The target is a DUF721 domain-containing protein from unclassified Acidobacteriota.

Target sequence: MERIDVTAPRAIVLALNRQPTTAGKVLFAWTLSAGAPLARAARASWHDGVLYLDPRTDTWRRELVRARPTLLGRLGGLLGPDAVRTIVITGTEDAR

Starting minibinder: SVLIEFFRRLIDELQYQKSEYEEEYEEAKKKGNKERARALKIEIKALRYIIKELRRYIANGEIEAAIEFLKKLLDSADEVFSQ

Modelled complex:
């Protein structure tokens, strides 16, 4: 498997860039940005430019609030600036 | 599941790209362009590996494992999502 560690990532990036922004693509990018522990700690859904996060506990809710600016930056880098314009976290003033 | 549909679409895109490279590979071989053929063979091998692994995970319903597989591959390269 020569050069698979260089060739495989490039192929994936090219395939991802060919896809339109869908809920599935956003949720995939969310999982990558958050990492497995944080991604498992909240239910995520996306529509119309908003990523909705429903944390499992108040402790995880506080972690998400703290991480929100970093997560928005990572998602913008992965998906472009228009795919996730805001993150709404259940149990905060942003979530009505 | 929207993630299952995402992976199915991703597999389809990768398969399409692999088929394009296979055609280019055969043409490079016919023209005697050994350097081009070798480079394409590496690309084809990478795509075959990714498609095989993704299909296995999706067939088994192992979505989290599929995501971790891609994450590990993408983390090994500095160029991931940095365009």
């Amino acid at each position: 498997m020569e050069r698979i560690d260089v060739t495989a990532p490039r192929a994936i990036v090219l395939a991802l860039n060919r896809q339109p922004t869908t809920a599935g693509k956003v949720l995939f990018a969310w999982t990558l940005s958050a990492g497995a522990p944080l991604a498992r700690a909240a239910r995520a859904s996306w529509h119309d430019g908003v990523l909705y996060l429903d944390p499992r506990t108040d402790t995880w809710r506080r972690e998400l609030v703290r991480a929100r600016p970093t997560l928005l930056g990572r998602l913008g880098g992965l998906l472009g600036p228009d795919a996730v314009r805001t993150i709404v976290i259940t149990g905060t003033e942003d979530a009505r | 599941s929207v993630l299952i549909e995402f992976f199915r679409r991703l597999i389809d895109e990768l398969q399409y790209q692999k088929s394009e490279y296979e055609e280019e590979y055969e043409e490079a071989k016919k023209k005697g362009n050994k350097e081009r053929a070798r480079a394409l063979k590496i690309e084809i091998k990478a795509l075959r590996y990714i498609i095989k692994e993704l299909r296995r995970y999706i067939a088994n319903g192992e979505i989290e494992a599929a995501i971790e597989f891609l994450k590990k591959l993408l983390d090994s390269a500095d160029e991931v999502f940095s365009q």

All structures and binding effects here are computed estimates that only experiments could confirm.

## Trial 1

Consider Tyr16Leu, Leu74Glu and Phe81Met in the starting binder, our first parent. Tyr16 grazes the target's Arg18, Leu74 packs against its Pro9 and Ile12, and Phe81 against its Leu16, Leu32 and Leu78. Relative to the parent, predicted affinity is lowered. Leu16 and Met81 make no lasting contact, and Glu74 only brushes target Leu32. Lost hydrophobic packing is the likely cost, and the parent stays.

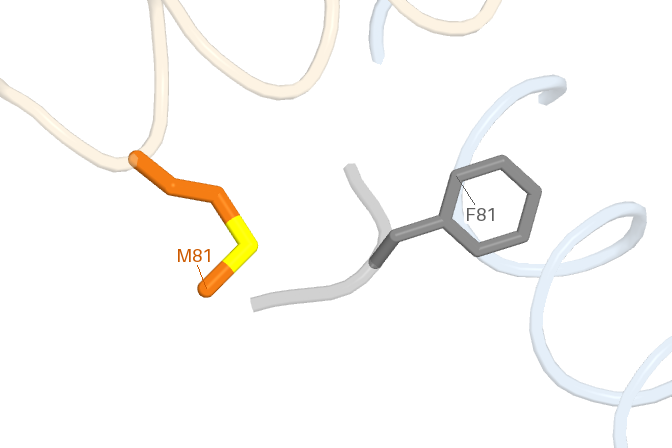
Phe81Met, with the old side chain gray and the new one orange; target residues, blue in these close-ups, are too distant to appear. These views use one predicted model apiece and draw its polar contacts as dashes; only those that persist from model to model count as bonds in the text.

## Trial 2

Next come Glu68Asp and Gln83Asp. Glu68 has no stable partner, and Gln83 skims the target's Val13 and Asn17. The pair is predicted to be about neutral for binding and is not kept. Neither aspartate engages the target, so there was probably little to lose.

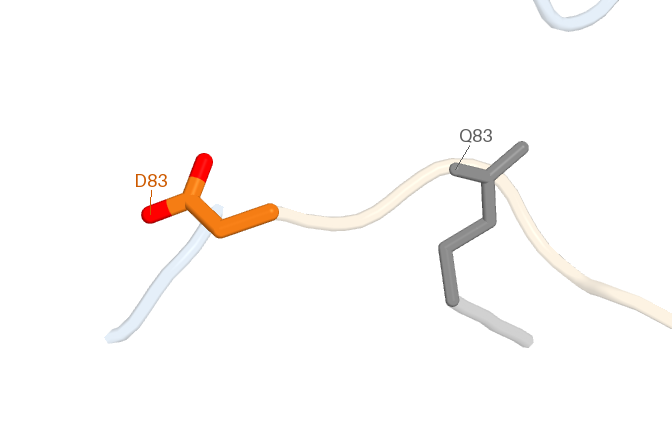
Gln83Asp, with no target residue near enough to draw.

## Trial 3

Val80Thr and Phe81Tyr add hydroxyls where Val80 grazes the target's Val13 and Phe81 meets its leucines. Bearing these substitutions, the binder is predicted to bind with roughly unchanged strength, so the parent stays. Thr80 brushes target Val6, and Tyr81 target Arg10. Phe81's packing disappears at no clear cost, suggesting that it is dispensable here.

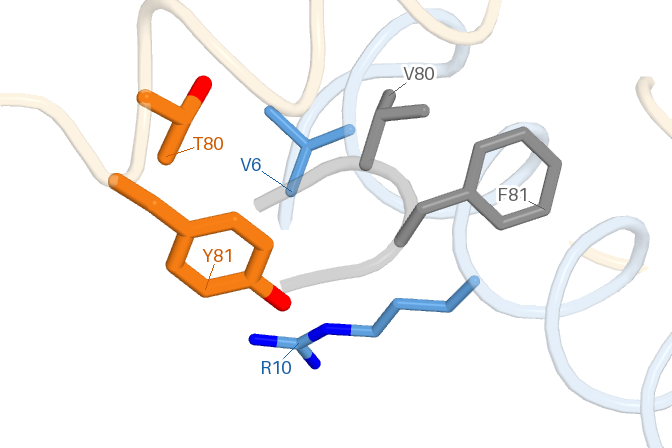
Val80Thr and Phe81Tyr with target Val6 and Arg10.

## Trial 4

The changes are Phe6Tyr and Ile42Arg. Phe6, in the first helix, lies against the target's Leu16, Gln19, Gly24, Lys25 and Phe28, while Ile42, in the second, skims its Glu2, Arg3 and Thr7. Introduced together, they are a predicted improvement for binding, and this design becomes the parent.

The pose shifts. Tyr6 still packs against target Gly24, Lys25 and Phe28, and now hydrogen-bonds to Thr22 and the Lys25 backbone. Arg42 remains peripheral. A ring that both packs and hydrogen-bonds plausibly explains the gain, though neither change is tested alone.

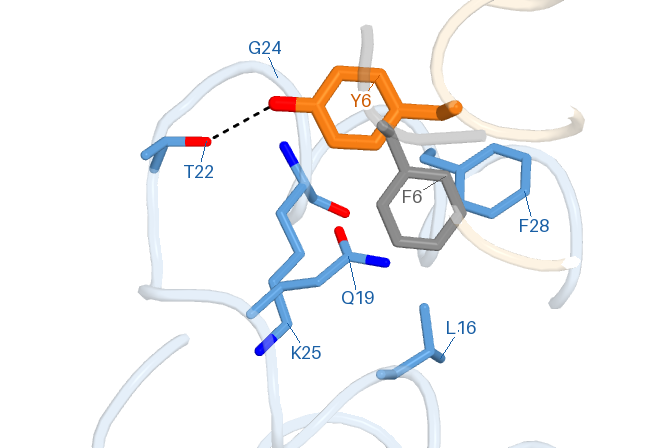
Phe6Tyr among target Gln19, Thr22, Gly24, Lys25 and Phe28.

## Trial 5

Phe7Trp and Leu10Ala alter two residues resting on the target's Phe28, with Phe7 also reaching its Leu32. Versus the parent, the variant is predicted to bind far worse and is dropped. Both new residues keep those partners, but the binder's Tyr6 loses its hydrogen bonds. Redistributing bulk may unseat the first helix.

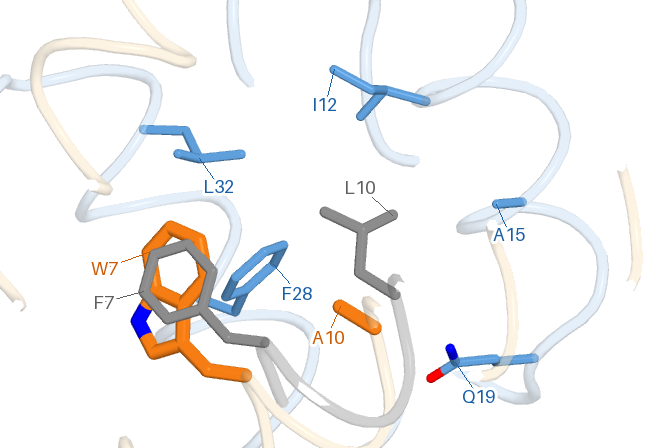
Phe7Trp and Leu10Ala near target Ile12, Phe28 and Leu32.

## Trial 6

Consider Tyr6Leu, Glu43Thr and Leu74Glu. Tyr6 holds the target's Thr22 and Lys25, Glu43 forms a salt bridge with its Arg10 while lying near its like-charged Glu2, and Leu74 packs against its Pro9 and Leu78. Predicted affinity falls sharply, and the parent stands. The model cannot place this variant reliably, so its contacts are unknown. Removing the tyrosine and putting charge on a hydrophobic patch are both plausible causes.

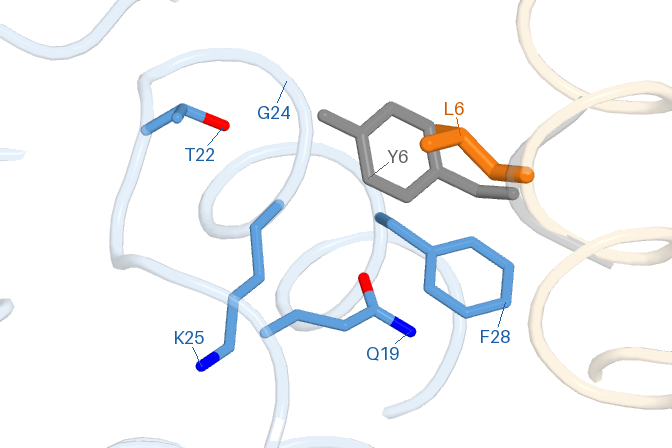
Tyr6Leu, overlaid on the parent's pose, with target Thr22, Lys25 and Phe28.

## Trial 7

This trial combines Phe7Ser, Glu43Gly and Lys71Asp. Phe7 covers the target's Phe28 and Leu32, Glu43 pairs with its Arg10, and Lys71, in the third helix, rests on its Ala34 and Gly35. The set is predicted to be strongly unfavorable for binding and is discarded.

Asp71 gains a salt bridge to target Arg74, but Ser7 and Gly43 hardly reach the target, and Tyr6 trades its hydrogen bonds for one to target Gln19. The new charge pair apparently cannot offset the losses.

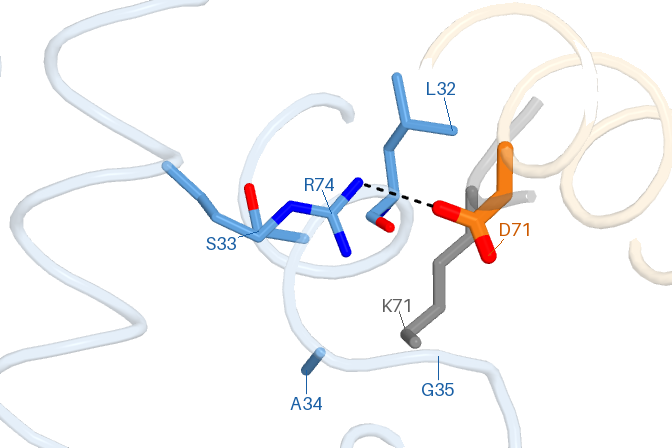
Lys71Asp beside target Ala34, Gly35 and Arg74.

## Trial 8

Ala77Val and Asp78Glu enlarge two residues in the binder's tail. Ala77 touches the target's Pro9, and Asp78 forms a salt bridge with its Arg74. With these substitutions, the binder is expected to bind less strongly, so the parent remains. Both interactions survive, leaving no obvious local explanation, although the binder's Glu43 loses its salt bridge and Val80 its packing.

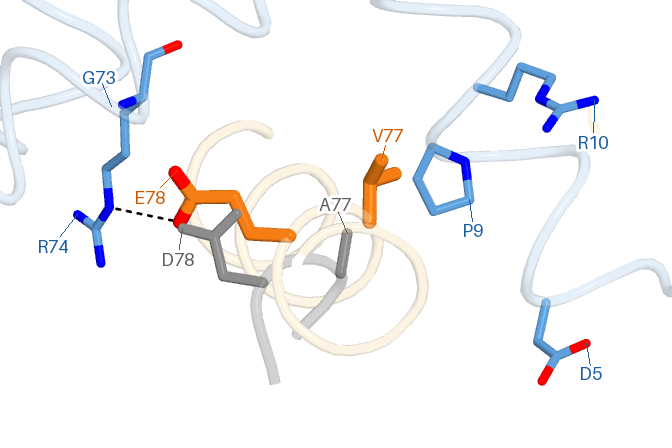
Ala77Val and Asp78Glu with target Pro9 and Arg74.

## Trial 9

Leu3Ala and Ala46Gly trim side chains that touch the target's Phe28 and Thr7, respectively. In this binder they are a predicted setback and are not kept. Neither smaller residue holds a contact. Lost packing probably matters, and glycine may also loosen the second helix.

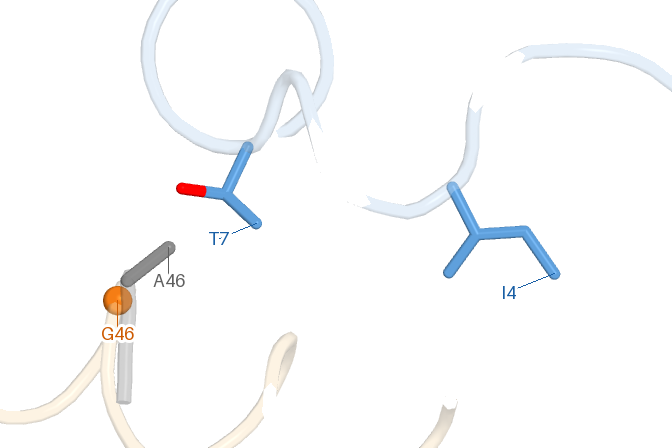
Ala46Gly near target Ile4 and Thr7.

## Trial 10

Leu3Phe and Leu14Phe put rings on the first helix, where Leu3 meets the target's Phe28 and Leu14 its Ala11 and Ala15. Versus the parent, the variant is predicted to bind better, and it becomes the new parent.

Phe3 spans target Leu27, Phe28 and Thr31, while Phe14 covers Ala8, Ala11 and Ile12. Small alanines leave room for a ring, and broader nonpolar coverage likely helps, though either change could dominate.

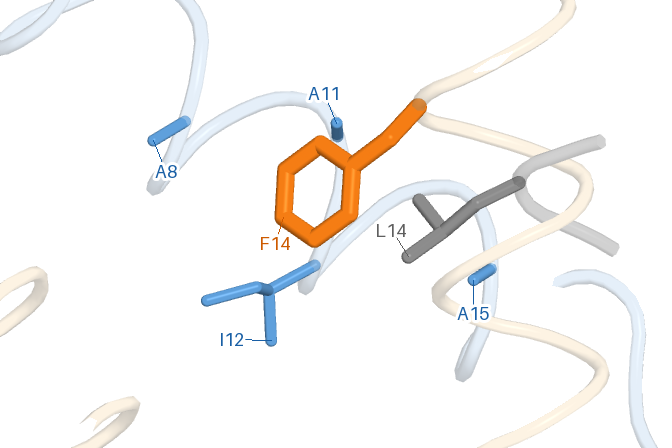
Leu14Phe against target Ala8, Ala11, Ile12 and Ala15.

## Trial 11

Consider Lys71His and Asp75Gln. Lys71 lies on the target's Ala34 and Gly35, close to the like charge of its Arg74, with which Asp75 forms a salt bridge. Computed affinity is greatly lowered, and the parent stays.

His71 adds a hydrogen bond to the target's Leu32 backbone, but Gln75 finds no partner, and the binder's Gln17 and Tyr21 release target Thr7. The missing salt bridge may contribute.

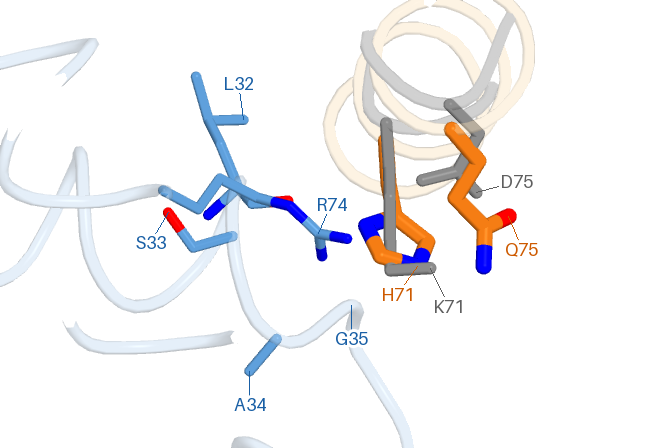
Lys71His and Asp75Gln near target Leu32, Ala34, Gly35 and Arg74.

## Trial 12

Here the changes are Tyr6Lys, Phe14Leu and Glu64Met. Tyr6 hydrogen-bonds to the target's Thr22 and Lys25, Phe14 covers its Ala8, Ala11 and Ile12, and Glu64 touches its Ala36 and pairs with its Arg40. The combination is predicted to be highly unfavorable and is dropped.

Lys6 packs against target Gly24 and Phe28 without hydrogen bonds, Leu14 keeps only target Ala11, and Met64 only target Ala36. With several sites weakened together, blame cannot be assigned.

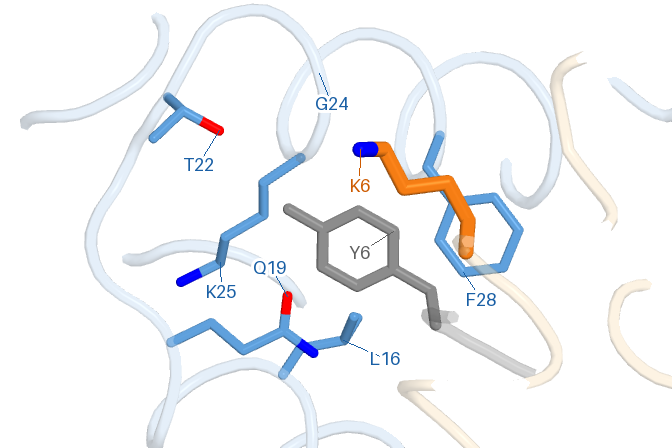
Tyr6Lys among target Thr22, Gly24, Lys25 and Phe28.

## Trial 13

Phe3Leu and Lys71Arg replace the ring on the target's Leu27, Phe28 and Thr31 and the lysine on its Ala34 and Gly35. Bearing both, the binder is predicted to bind much less strongly, and the parent is retained.

Leu3 loses target Leu27, and the binder's Tyr6 loses its backbone hydrogen bond. Arg71 bonds to the target's backbone at Leu32 and Ser33 but remains near the positive Arg74. A less secure first helix may outweigh those new bonds.

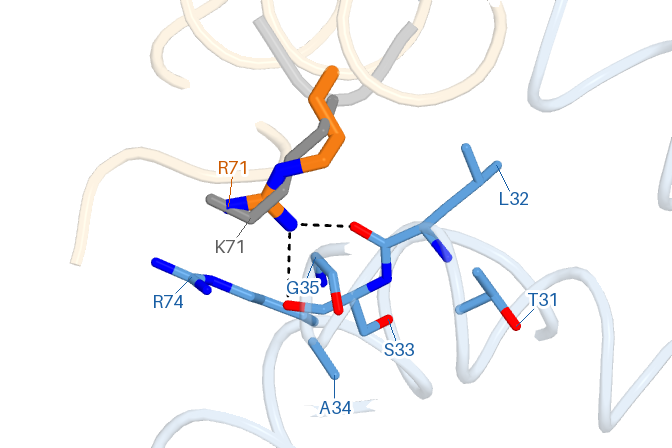
Lys71Arg with target Leu32, Ser33, Gly35 and Arg74.

## Trial 14

This trial makes Phe14Ile, Leu47Gln and Asp75Leu. Phe14 sits on the target's Ala8, Ala11 and Ile12, Leu47 on its Ile4, and Asp75 pairs with its Arg74. Together the changes are a large predicted setback and are discarded.

Ile14 reaches only target Ala15, Gln47 skims target Ala11, and Leu75 touches target Arg74 without a complementary charge. Thinner packing and the lost salt bridge could each be responsible.

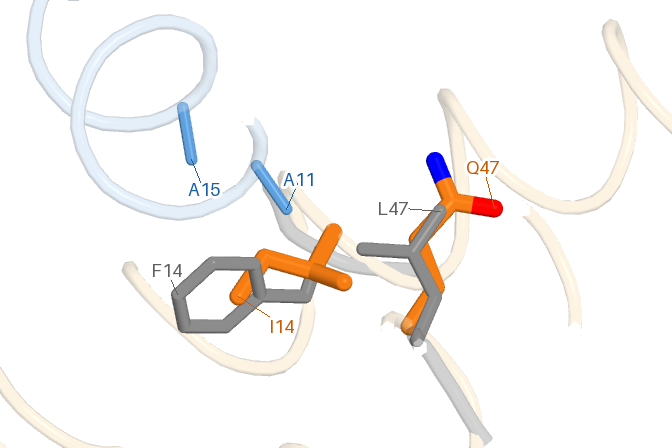
Phe14Ile and Leu47Gln with target Ala11 and Ala15.

## Trial 15

The changes are Leu10Ile, Lys71Thr and Ala77Ser. Leu10 contacts the target's Ile12 and Phe28, Lys71 its Ala34 and Gly35 near Arg74, and Ala77 its Pro9. Against the parent, the variant is predicted to bind better, and all three changes carry forward.

Ile10 adds target Ala15, Ser77 stays on target Pro9, and Thr71 hydrogen-bonds to the target's Leu32 backbone. Histidine and arginine made that bond in poorer variants, so it is no guarantee. Fuller packing and relief of charge repulsion may both help.

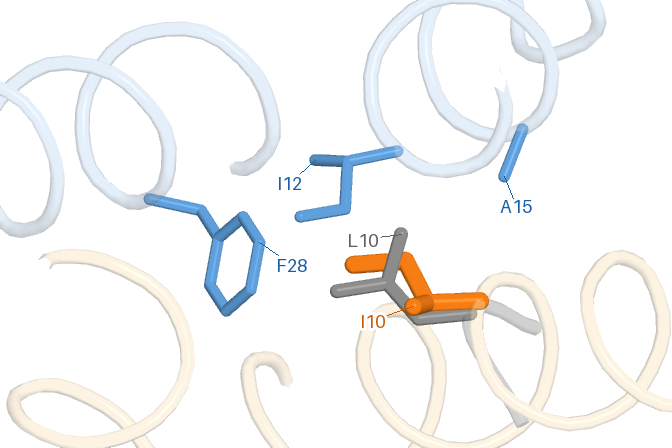
Leu10Ile between target Ile12, Ala15 and Phe28.

## Trial 16

Consider Tyr6His and Leu70Phe. Tyr6 packs against the target's Gln19, Gly24, Lys25 and Phe28 and bonds to its Thr22 and Lys25 backbone, while Leu70 touches its Ile12 and Leu32. Predicted affinity is much lower, so the parent stays.

Phe70 keeps the same partners, but His6 retains only packing on target Lys25 and Phe28. Histidine is probably too short to reach where the hydroxyl did, although crowding by Phe70 is also possible.

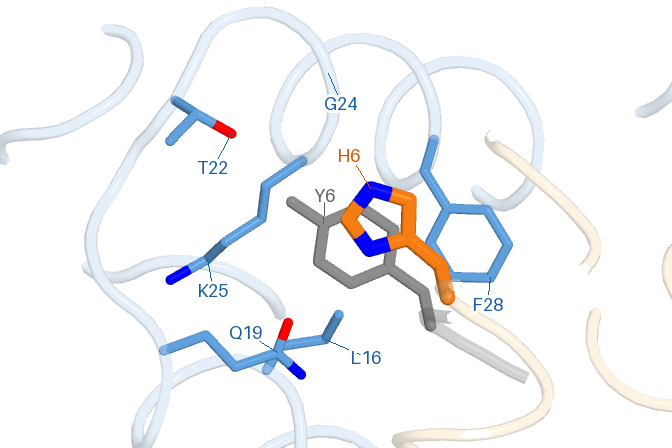
Tyr6His with target Thr22, Gly24, Lys25 and Phe28.

## What the target wants

The best design comes from trial 15 and carries Leu3Phe, Phe6Tyr, Leu10Ile, Leu14Phe, Ile42Arg, Lys71Thr and Ala77Ser. It is predicted to bind far better than the start, with a confidently modelled interface.

Final sequence: SVFIEYFRRIIDEFQYQKSEYEEEYEEAKKKGNKERARALKREIKALRYIIKELRRYIANGEIEAAIEFLTKLLDSSDEVFSQ

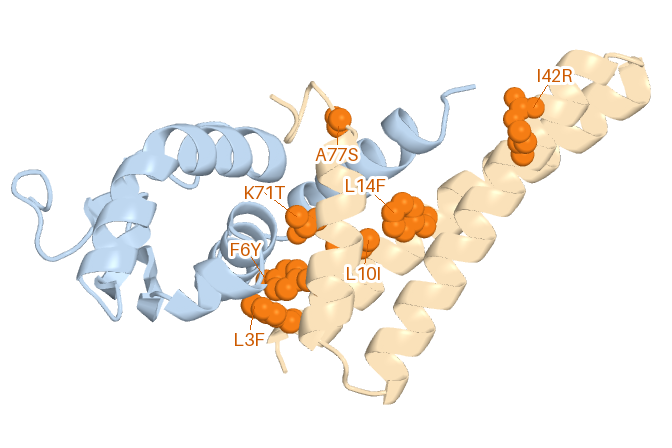
The final complex, with the target pale blue, the binder pale orange and side chains that differ from the start as orange spheres.

The predictions favor a broad hydrophobic face, though changes always came in groups, so single-position preferences are inferences. On the binder's first helix, Phe3, Phe7 and Ile10 surround the target's Phe28, and Phe14 covers its Ala8, Ala11 and Ile12. Tyrosine suits position 6, combining packing with hydrogen bonds to target Thr22 and the Lys25 backbone. Variants with leucine, lysine or histidine there all fare far worse.

Nonpolar side chains also suit binder positions 46, 47 and 50, against target Ile4, and 67, 70 and 74, around target Leu32. Among polar contacts, the predictions favor keeping acids at 64 and 75, for target Arg40 and Arg74, and a small neutral residue at 71. Positions 68, 80, 81 and 83 tolerated substitution in the starting design.

The predictions argue against markedly shrinking the first helix's hydrophobic side chains, placing glutamate at 74, or putting glycine in the second helix. Extra bulk is not always welcome either, as the variants with Trp7, Phe70 and Val77 suggest, and a new polar bond appears to be poor compensation for unsettling Tyr6.